Interviewer: The target is bis(5'-adenosyl)-triphosphatase from Dikarya: MSKPFMFSAFNVTNQVFYQAKHSFAIVNLKPILPGHVLVIPRRVISDLFESVAKVETVLEKVYTASASNIGIQDGRDAGQTVPHLHVHLIPRKKLDFNENDEVYQHLEKAEANLASLQATGKETIIGDQSPPTSMKKSVPKDEDRHPRTPEVMQEEATWLRSFFQD

The starting minibinder is: SMMTLAELSEETIRLYYAIMGGSGESPESLMEQLAEAIEDLQEFIDDPDVSEEDKRIARVAKQFAESLYRIVDKRYRQ

Predicted complex (target, then binder):
Amino acid sequence: MSKPFMFSAFNVTNQVFYQAKHSFAIVNLKPILPGHVLVIPRRVISDLFESVAKVETVLEKVYTASASNIGIQDGRDAGQTVPHLHVHLIPRKKLDFNENDEVYQHLEKAEANLASLQATGKETIIGDQSPPTSMKKSVPKDEDRHPRTPEVMQEEATWLRSFFQD
Amino acid sequence: SMMTLAELSEETIRLYYAIMGGSGESPESLMEQLAEAIEDLQEFIDDPDVSEEDKRIARVAKQFAESLYRIVDKRYRQ
């Protein structure tokens, strides 16, 4: 049995869609925009930026994006012991956000929520209902967006994997 | 002389761990080192003898370093 892929203390094996010698990429539990993924070094980080570049090229093609945001969140206040290095990669379409600072604000919120979701195994929001339609017409609060199921994440990872030929 | 892509990448990652691991360096010192790394990456990108593949990788490293700069700047200002 192959070893699981770990992101910090979390098993993300079913989210993996790309592997390099020293890094891997996973689909996001709660993407800010379609194609929001993480690129994570395993142990040696020499191929991290190469892996990001390769993943970026594919994501821009398959999500019909003209550019990508590449960023890191400050993990100091994320409620984790030691942050595992990871790179956020977000394909951008024209007019999905007005400015780059707005994307980074969403990244800060998303990372904090992800740590909470991974730590509990289930988010209580799942039992609380979908938000009303009127709330979906405005920028929703972070707690009003729902994490995707393992099955949906695995479907996306399987689809993305097909573009890397392994 | 110009640093190699591997040297630039390793320096950029060293700065990540210095920032996230609490190296004890001042925010001003970290921002100066990041600004230098960003300049060096830009010079690498602008070098006509560098392959497009290596330029693409360097652009990623530069964006990574710019993200680190924003983190330190935010911490320093707050």
């Amino acid at each position: 049995m192959s070893k699981p892929f770990m992101f910090s203390a979390f098993n993300v094996t079913n989210q993996v869609f790309y592997q390099a010698k020293h890094s891997f990429a996973i689909v996001n539990l709660k993407p800010i925009l379609p194609g929001h993924v993480l690129v994570i070094p395993r142990r040696v980080i020499s191929d991290l930026f190469e892996s990001v570049a390769k993943v970026e090229t594919v994501l821009e093609k398959v999500y019909t994006a003209s550019a990508s945001n590449i960023g890191i969140q400050d993990g100091r206040d994320a409620g984790q012991t030691v942050p595992h290095l990871h790179v956020h990669l977000i394909p951008r379409k024209k007019l999905d956000f007005n400015e780059n600072d707005e994307v980074y604000q969403h990244l800060e919120k998303a990372e904090a929520n992800l740590a909470s979701l991974q730590a509990t195994g289930k988010e209580t929001i799942i039992g609380d209902q979908s938000p009303p339609t009127s709330m979906k017409k405005s920028v929703p609060k972070d707690e009003d967006r729902h994490p995707r199921t393992p099955e949906v994440m695995q479907e996306e990872a399987t689809w993305l994997r097909s573009f890397f030929q392994d | 002389s110009m640093m190699t892509l591997a040297e630039l990448s390793e320096e950029t990652i060293r700065l990540y761990y210095a920032i996230m691991g609490g190296s004890g360096e001042s925010p001003e010192s970290l921002m100066e080192q990041l600004a230098e790394a960003i300049e060096d990456l830009q010079e690498f990108i602008d070098d006509p003898d560098v392959s497009e593949e290596d330029k693409r990788i360097a652009r990623v490293a530069k964006q990574f370093a710019e993200s680190l700069y924003r983190i330190v700047d935010k911490r320093y200002r707050q």

Designer: Every structure and outcome here comes from computational prediction, with no laboratory measurement behind it.

Interviewer: What does the binder replacement I13T do?

Designer: It is predicted to be beneficial. In the binder's first helix, Ile13 rests against target Phe49, whereas Thr13 meets target Ile45. The smaller side chain may fit these particular surroundings better. This candidate becomes the baseline.

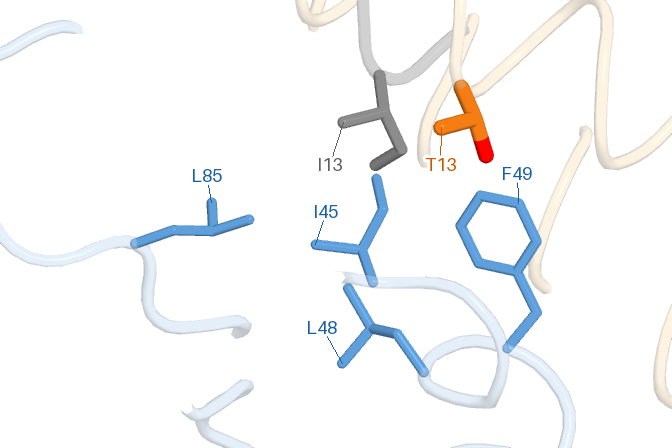
I13T near target Ile45, Leu48, Phe49 and Leu85, with the old side chain gray, the new one orange and target residues blue. These views use one predicted model apiece and draw its polar contacts as dashes; the description keeps to bonds found in a majority of the models.

Interviewer: How about T13V/I71K?

Designer: The prediction is strongly deleterious, so the baseline stays. Binder position 13 switches from target Ile45 back to Phe49. In the third helix, Lys71 touches target Ile72, Gln73 and Asp74, as isoleucine does. Binder Arg75 gains a salt bridge to target Asp77, but binder Ser67 loses its hydrogen bond to the target's Ile72 backbone. Either replacement could be responsible.

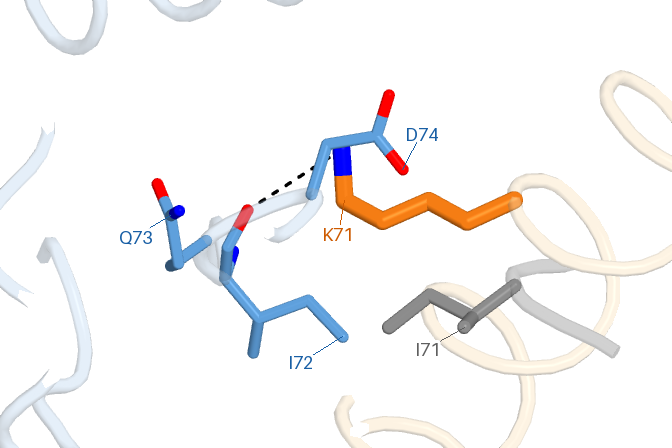
I71K beside target Ile72, Gln73 and Asp74.

Interviewer: And T12M/I57K?

Designer: That pair is predicted to be deleterious and is dropped. Binder Met12 keeps threonine's contact with target Phe49, while Lys57, in the binder's third helix, loses Phe49 and retains only target Glu50. A nearby opposite charge may not repay the lost hydrophobic contact, though the methionine could also matter.

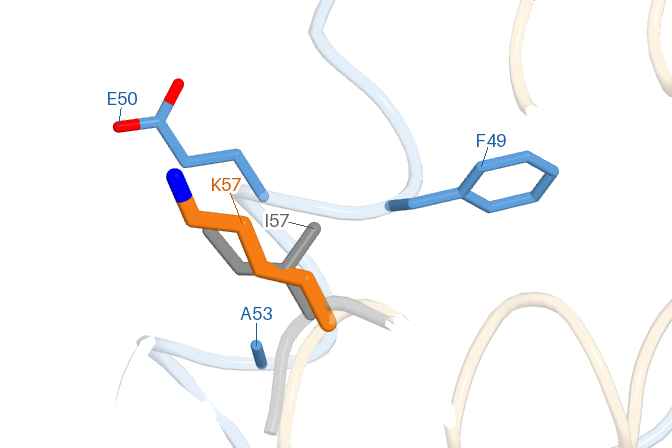
I57K with target Phe49, Glu50 and Ala53.

Interviewer: What happens with A65V?

Designer: It comes out as deleterious, so alanine stays. Neither side chain at this third-helix position makes lasting contact with the target, and the contacts leave the result unexplained.

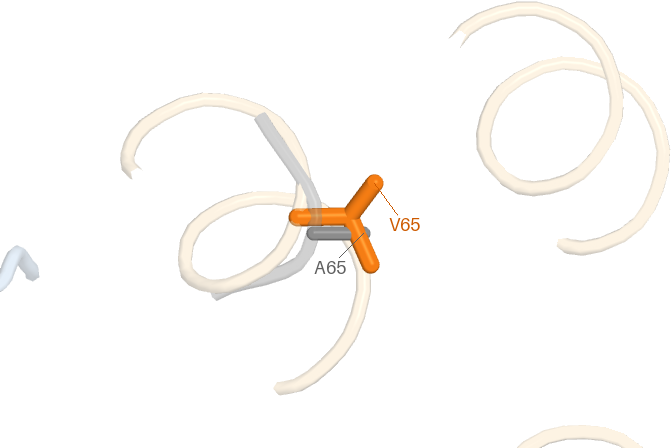
A65V, with no target residue close enough to draw.

Interviewer: What about F64L?

Designer: A large deleterious effect is predicted. Binder Phe64 spans a hydrophobic patch of target Phe49, Ile72, Leu85 and Val87, of which leucine reaches only Phe49. A new salt bridge from binder Lys74 to target Asp77 apparently cannot make up for the ring's coverage. Phenylalanine stays.

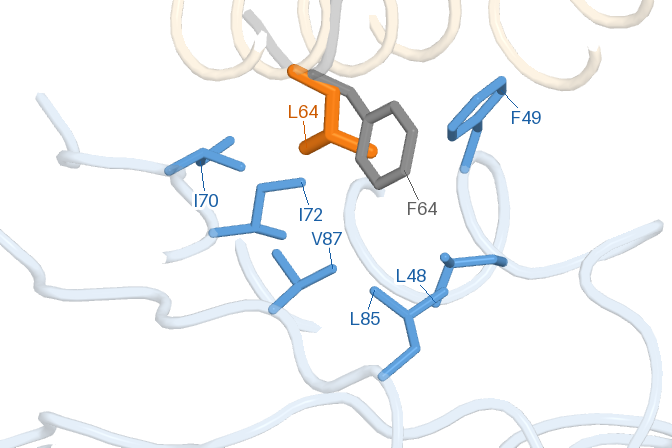
F64L among target Leu48, Phe49, Ile70, Ile72, Leu85 and Val87.

Interviewer: How does A61T/F64W fare?

Designer: It is predicted to be strongly deleterious and is discarded. Binder Ala61 and Phe64 both touch target Phe49 in the baseline, but this candidate cannot be placed reliably on the target. Tryptophan might crowd the patch, or threonine's hydroxyl might suit it poorly.

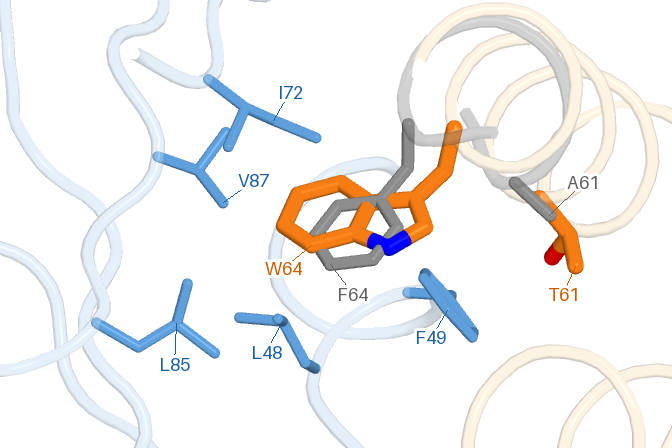
A61T/F64W with target Leu48, Phe49, Ile72, Leu85 and Val87.

Interviewer: And S9N/Q63H?

Designer: This pair is predicted to be beneficial, and both enter the baseline. Binder Asn9 lies against target Phe49 and binder His63 against target Ile70, just as their predecessors do. Those unchanged partners reveal neither the cause nor which replacement matters.

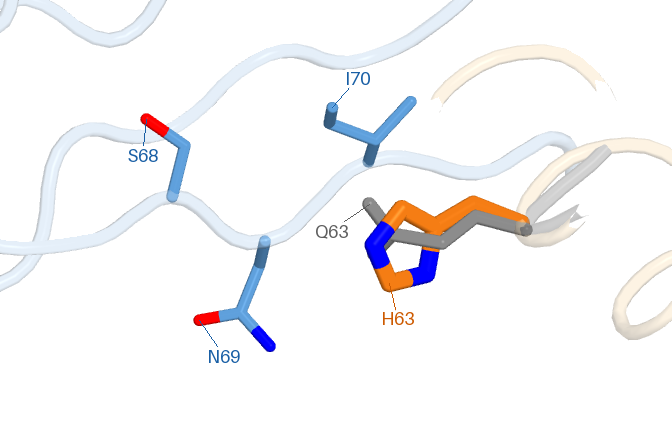
Q63H near target Ser68, Asn69 and Ile70.

Interviewer: What does H63I change?

Designer: Its predicted effect is neutral, so histidine remains. Either side chain touches target Ile70. Elsewhere, gains and losses may cancel. For example, binder Tyr17 gains a hydrogen bond to the target's Ile45 backbone, binder Ser67 loses its bond to target Ile72, and binder Phe64 trades target Val87 for Ile45.

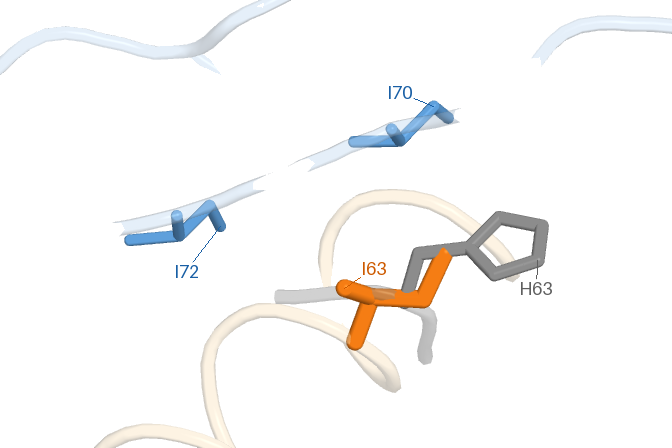
H63I beside target Ile70 and Ile72.

Interviewer: What comes of A61M/S67F?

Designer: The prediction is beneficial, making this the new baseline. Binder Met61 keeps alanine's contact with target Phe49. Binder Phe67 lies on target Ile72, giving up serine's backbone hydrogen bond. Larger nonpolar side chains plausibly cover these hydrophobic residues better, although neither earns separate credit.

Meanwhile, binder Asn9 and Tyr17 gain hydrogen bonds to the target backbone at Ser46 and Ile45, respectively, and binder Ile57 reaches target Ala53. Binder Phe64 lets go of target Val87, and binder Ile71 of target Ile72 and Asp74.

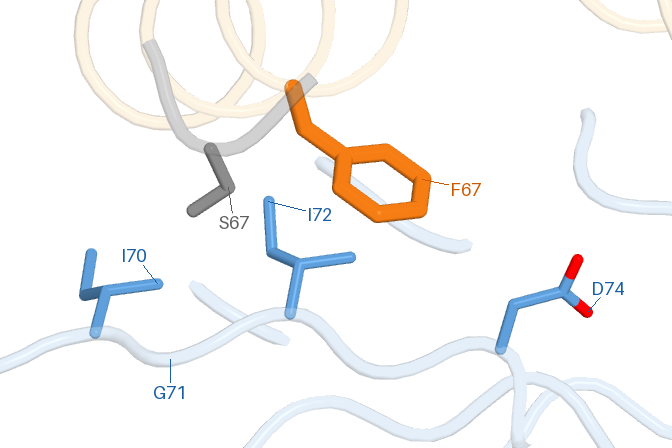
S67F with target Ile70, Gly71, Ile72 and Asp74.

Interviewer: How about Y16I/I57E?

Designer: Strongly deleterious is the prediction, and the baseline holds. Binder Tyr16 normally touches target Ile45 and Leu85, and binder Ile57 touches target Phe49, Glu50 and Ala53. No dependable arrangement emerges for the candidate. Glutamate may repel target Glu50, and isoleucine may lack tyrosine's reach, but these effects cannot be separated.

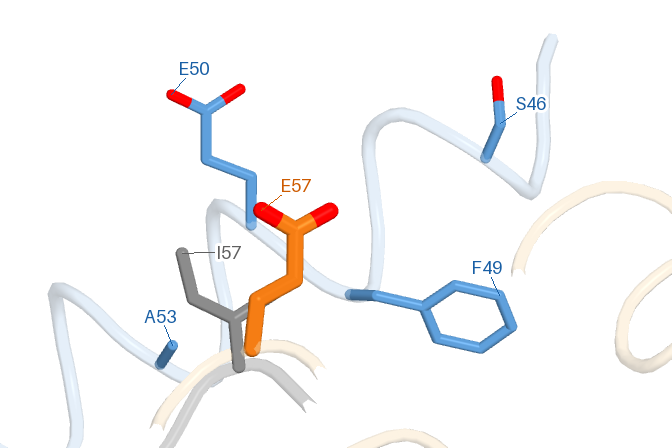
I57E near target Ser46, Phe49, Glu50 and Ala53.

Interviewer: What does T13I do at this point?

Designer: It is predicted to be neutral, and threonine stays. Binder Ile13 keeps target Ile45 and adds Ser46, while binder Asn9 loses touch with target Phe49. Threonine's earlier advantage therefore seems to depend on the surrounding sequence.

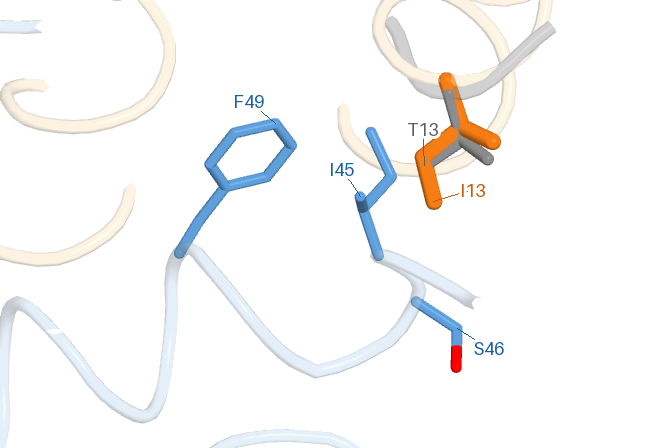
T13I beside target Ile45, Ser46 and Phe49.

Interviewer: And Y17E/H63Q?

Designer: Together they come out neutral and are not kept. Binder Tyr17 rests on target Ile45 and bonds to its backbone, whereas Glu17 finds no consistent partner. Binder Gln63 preserves the contact with target Ile70. The tyrosine's interactions appear dispensable here.

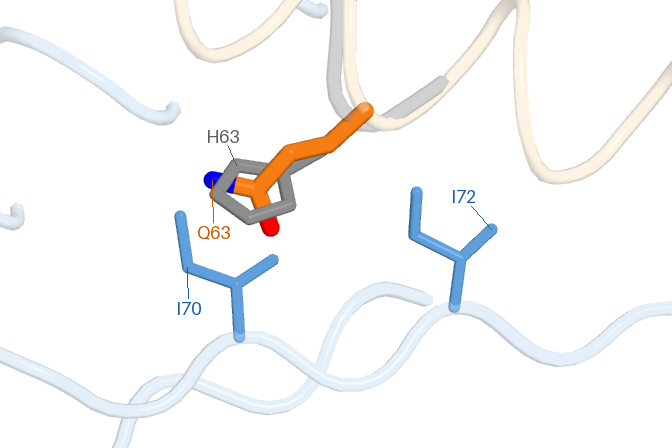
H63Q with target Ile70 and Ile72.

Interviewer: What about H63Q alone?

Designer: Again the prediction is neutral, leaving the baseline unchanged. Glutamine meets target Ile70 as histidine does. This suggests that Y17E costs little, and hints that S9N drives the earlier paired gain, although the background now differs.

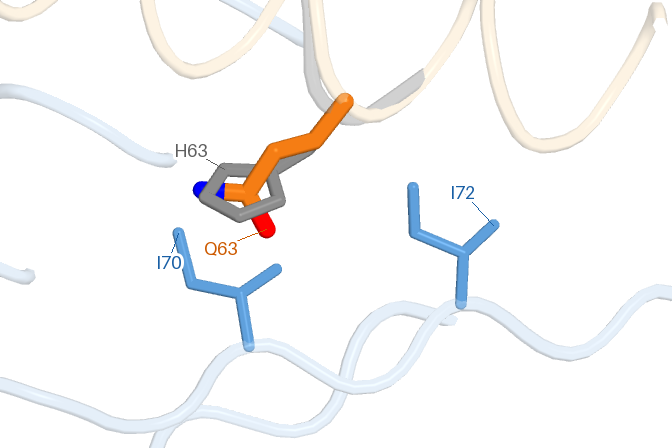
H63Q beside target Ile70 and Ile72.

Interviewer: How does I57W fare?

Designer: It is predicted to be neutral, so isoleucine stays. Tryptophan retains target Phe49 and Glu50 but loses Ala53, while binder Arg56 gains packing against target Glu56. There seems to be room for a large ring, with no evident reward.

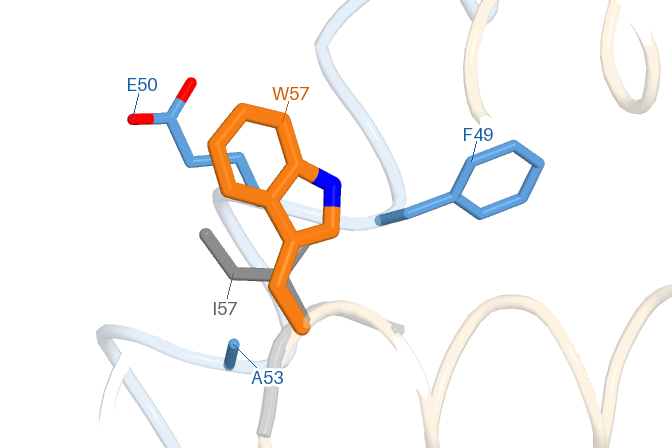
I57W near target Phe49, Glu50 and Ala53.

Interviewer: And I57Y?

Designer: This too has a neutral predicted effect and is not adopted. Tyrosine likewise keeps target Phe49 and Glu50 without Ala53, and binder Arg56 again settles against target Glu56. Covering target Phe49 may matter more than the exact shape used.

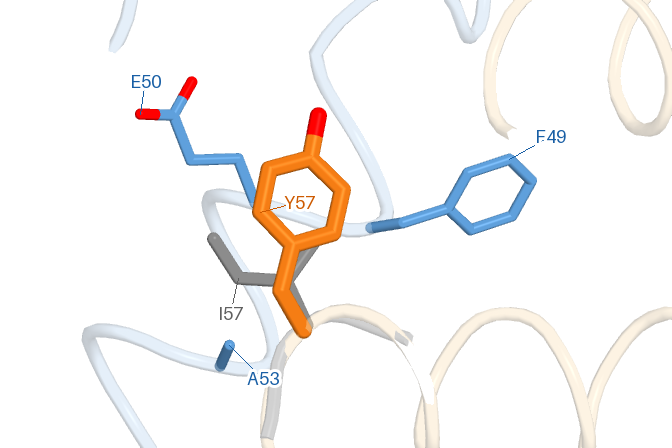
I57Y with target Phe49, Glu50 and Ala53.

Interviewer: Which design is best overall?

Designer: The one carrying S9N/I13T/A61M/Q63H/S67F, predicted to be far better than the start, with a confidently modelled interface: SMMTLAELNEETTRLYYAIMGGSGESPESLMEQLAEAIEDLQEFIDDPDVSEEDKRIARVMKHFAEFLYRIVDKRYRQ

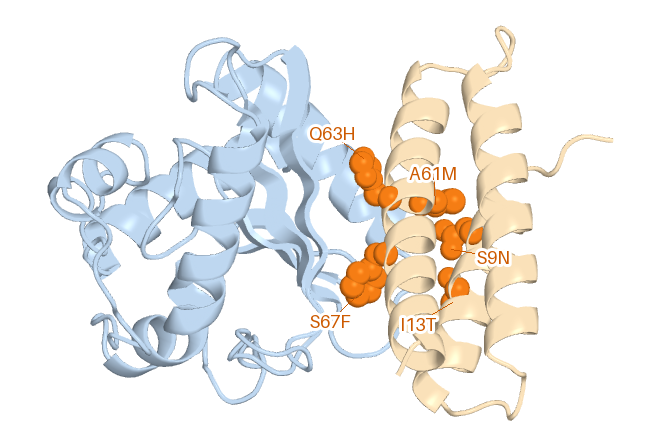
The final complex, with the target pale blue, the binder pale orange and side chains that differ from the start as orange spheres.

Interviewer: What does this target want from a binder?

Designer: The predictions favor hydrophobic coverage of target Ile45, Phe49, Ile72 and Leu85, all reached by binder Phe64. Around it, binder Thr12, Ile57, Val60 and Met61 gather on target Phe49, binder Tyr16 covers target Ile45 and Leu85, and binder Phe67 covers target Ile72. Binder Met61 and Phe67 are supported only as a pair. Polar links come from binder Asn9 to the target backbone, and from binder Arg56, never varied here, to target Glu56, Thr57 and Glu60.

On the binder, position 57 accepts isoleucine or a large aromatic, while 13, 17 and 63 allow some latitude. The predictions favor keeping phenylalanine at 64 and alanine at 65, avoiding leucine and valine there, respectively. From paired replacements only, they also caution against charge at 57, lysine at 71, isoleucine at 16, and tryptophan at 64 alongside threonine at 61.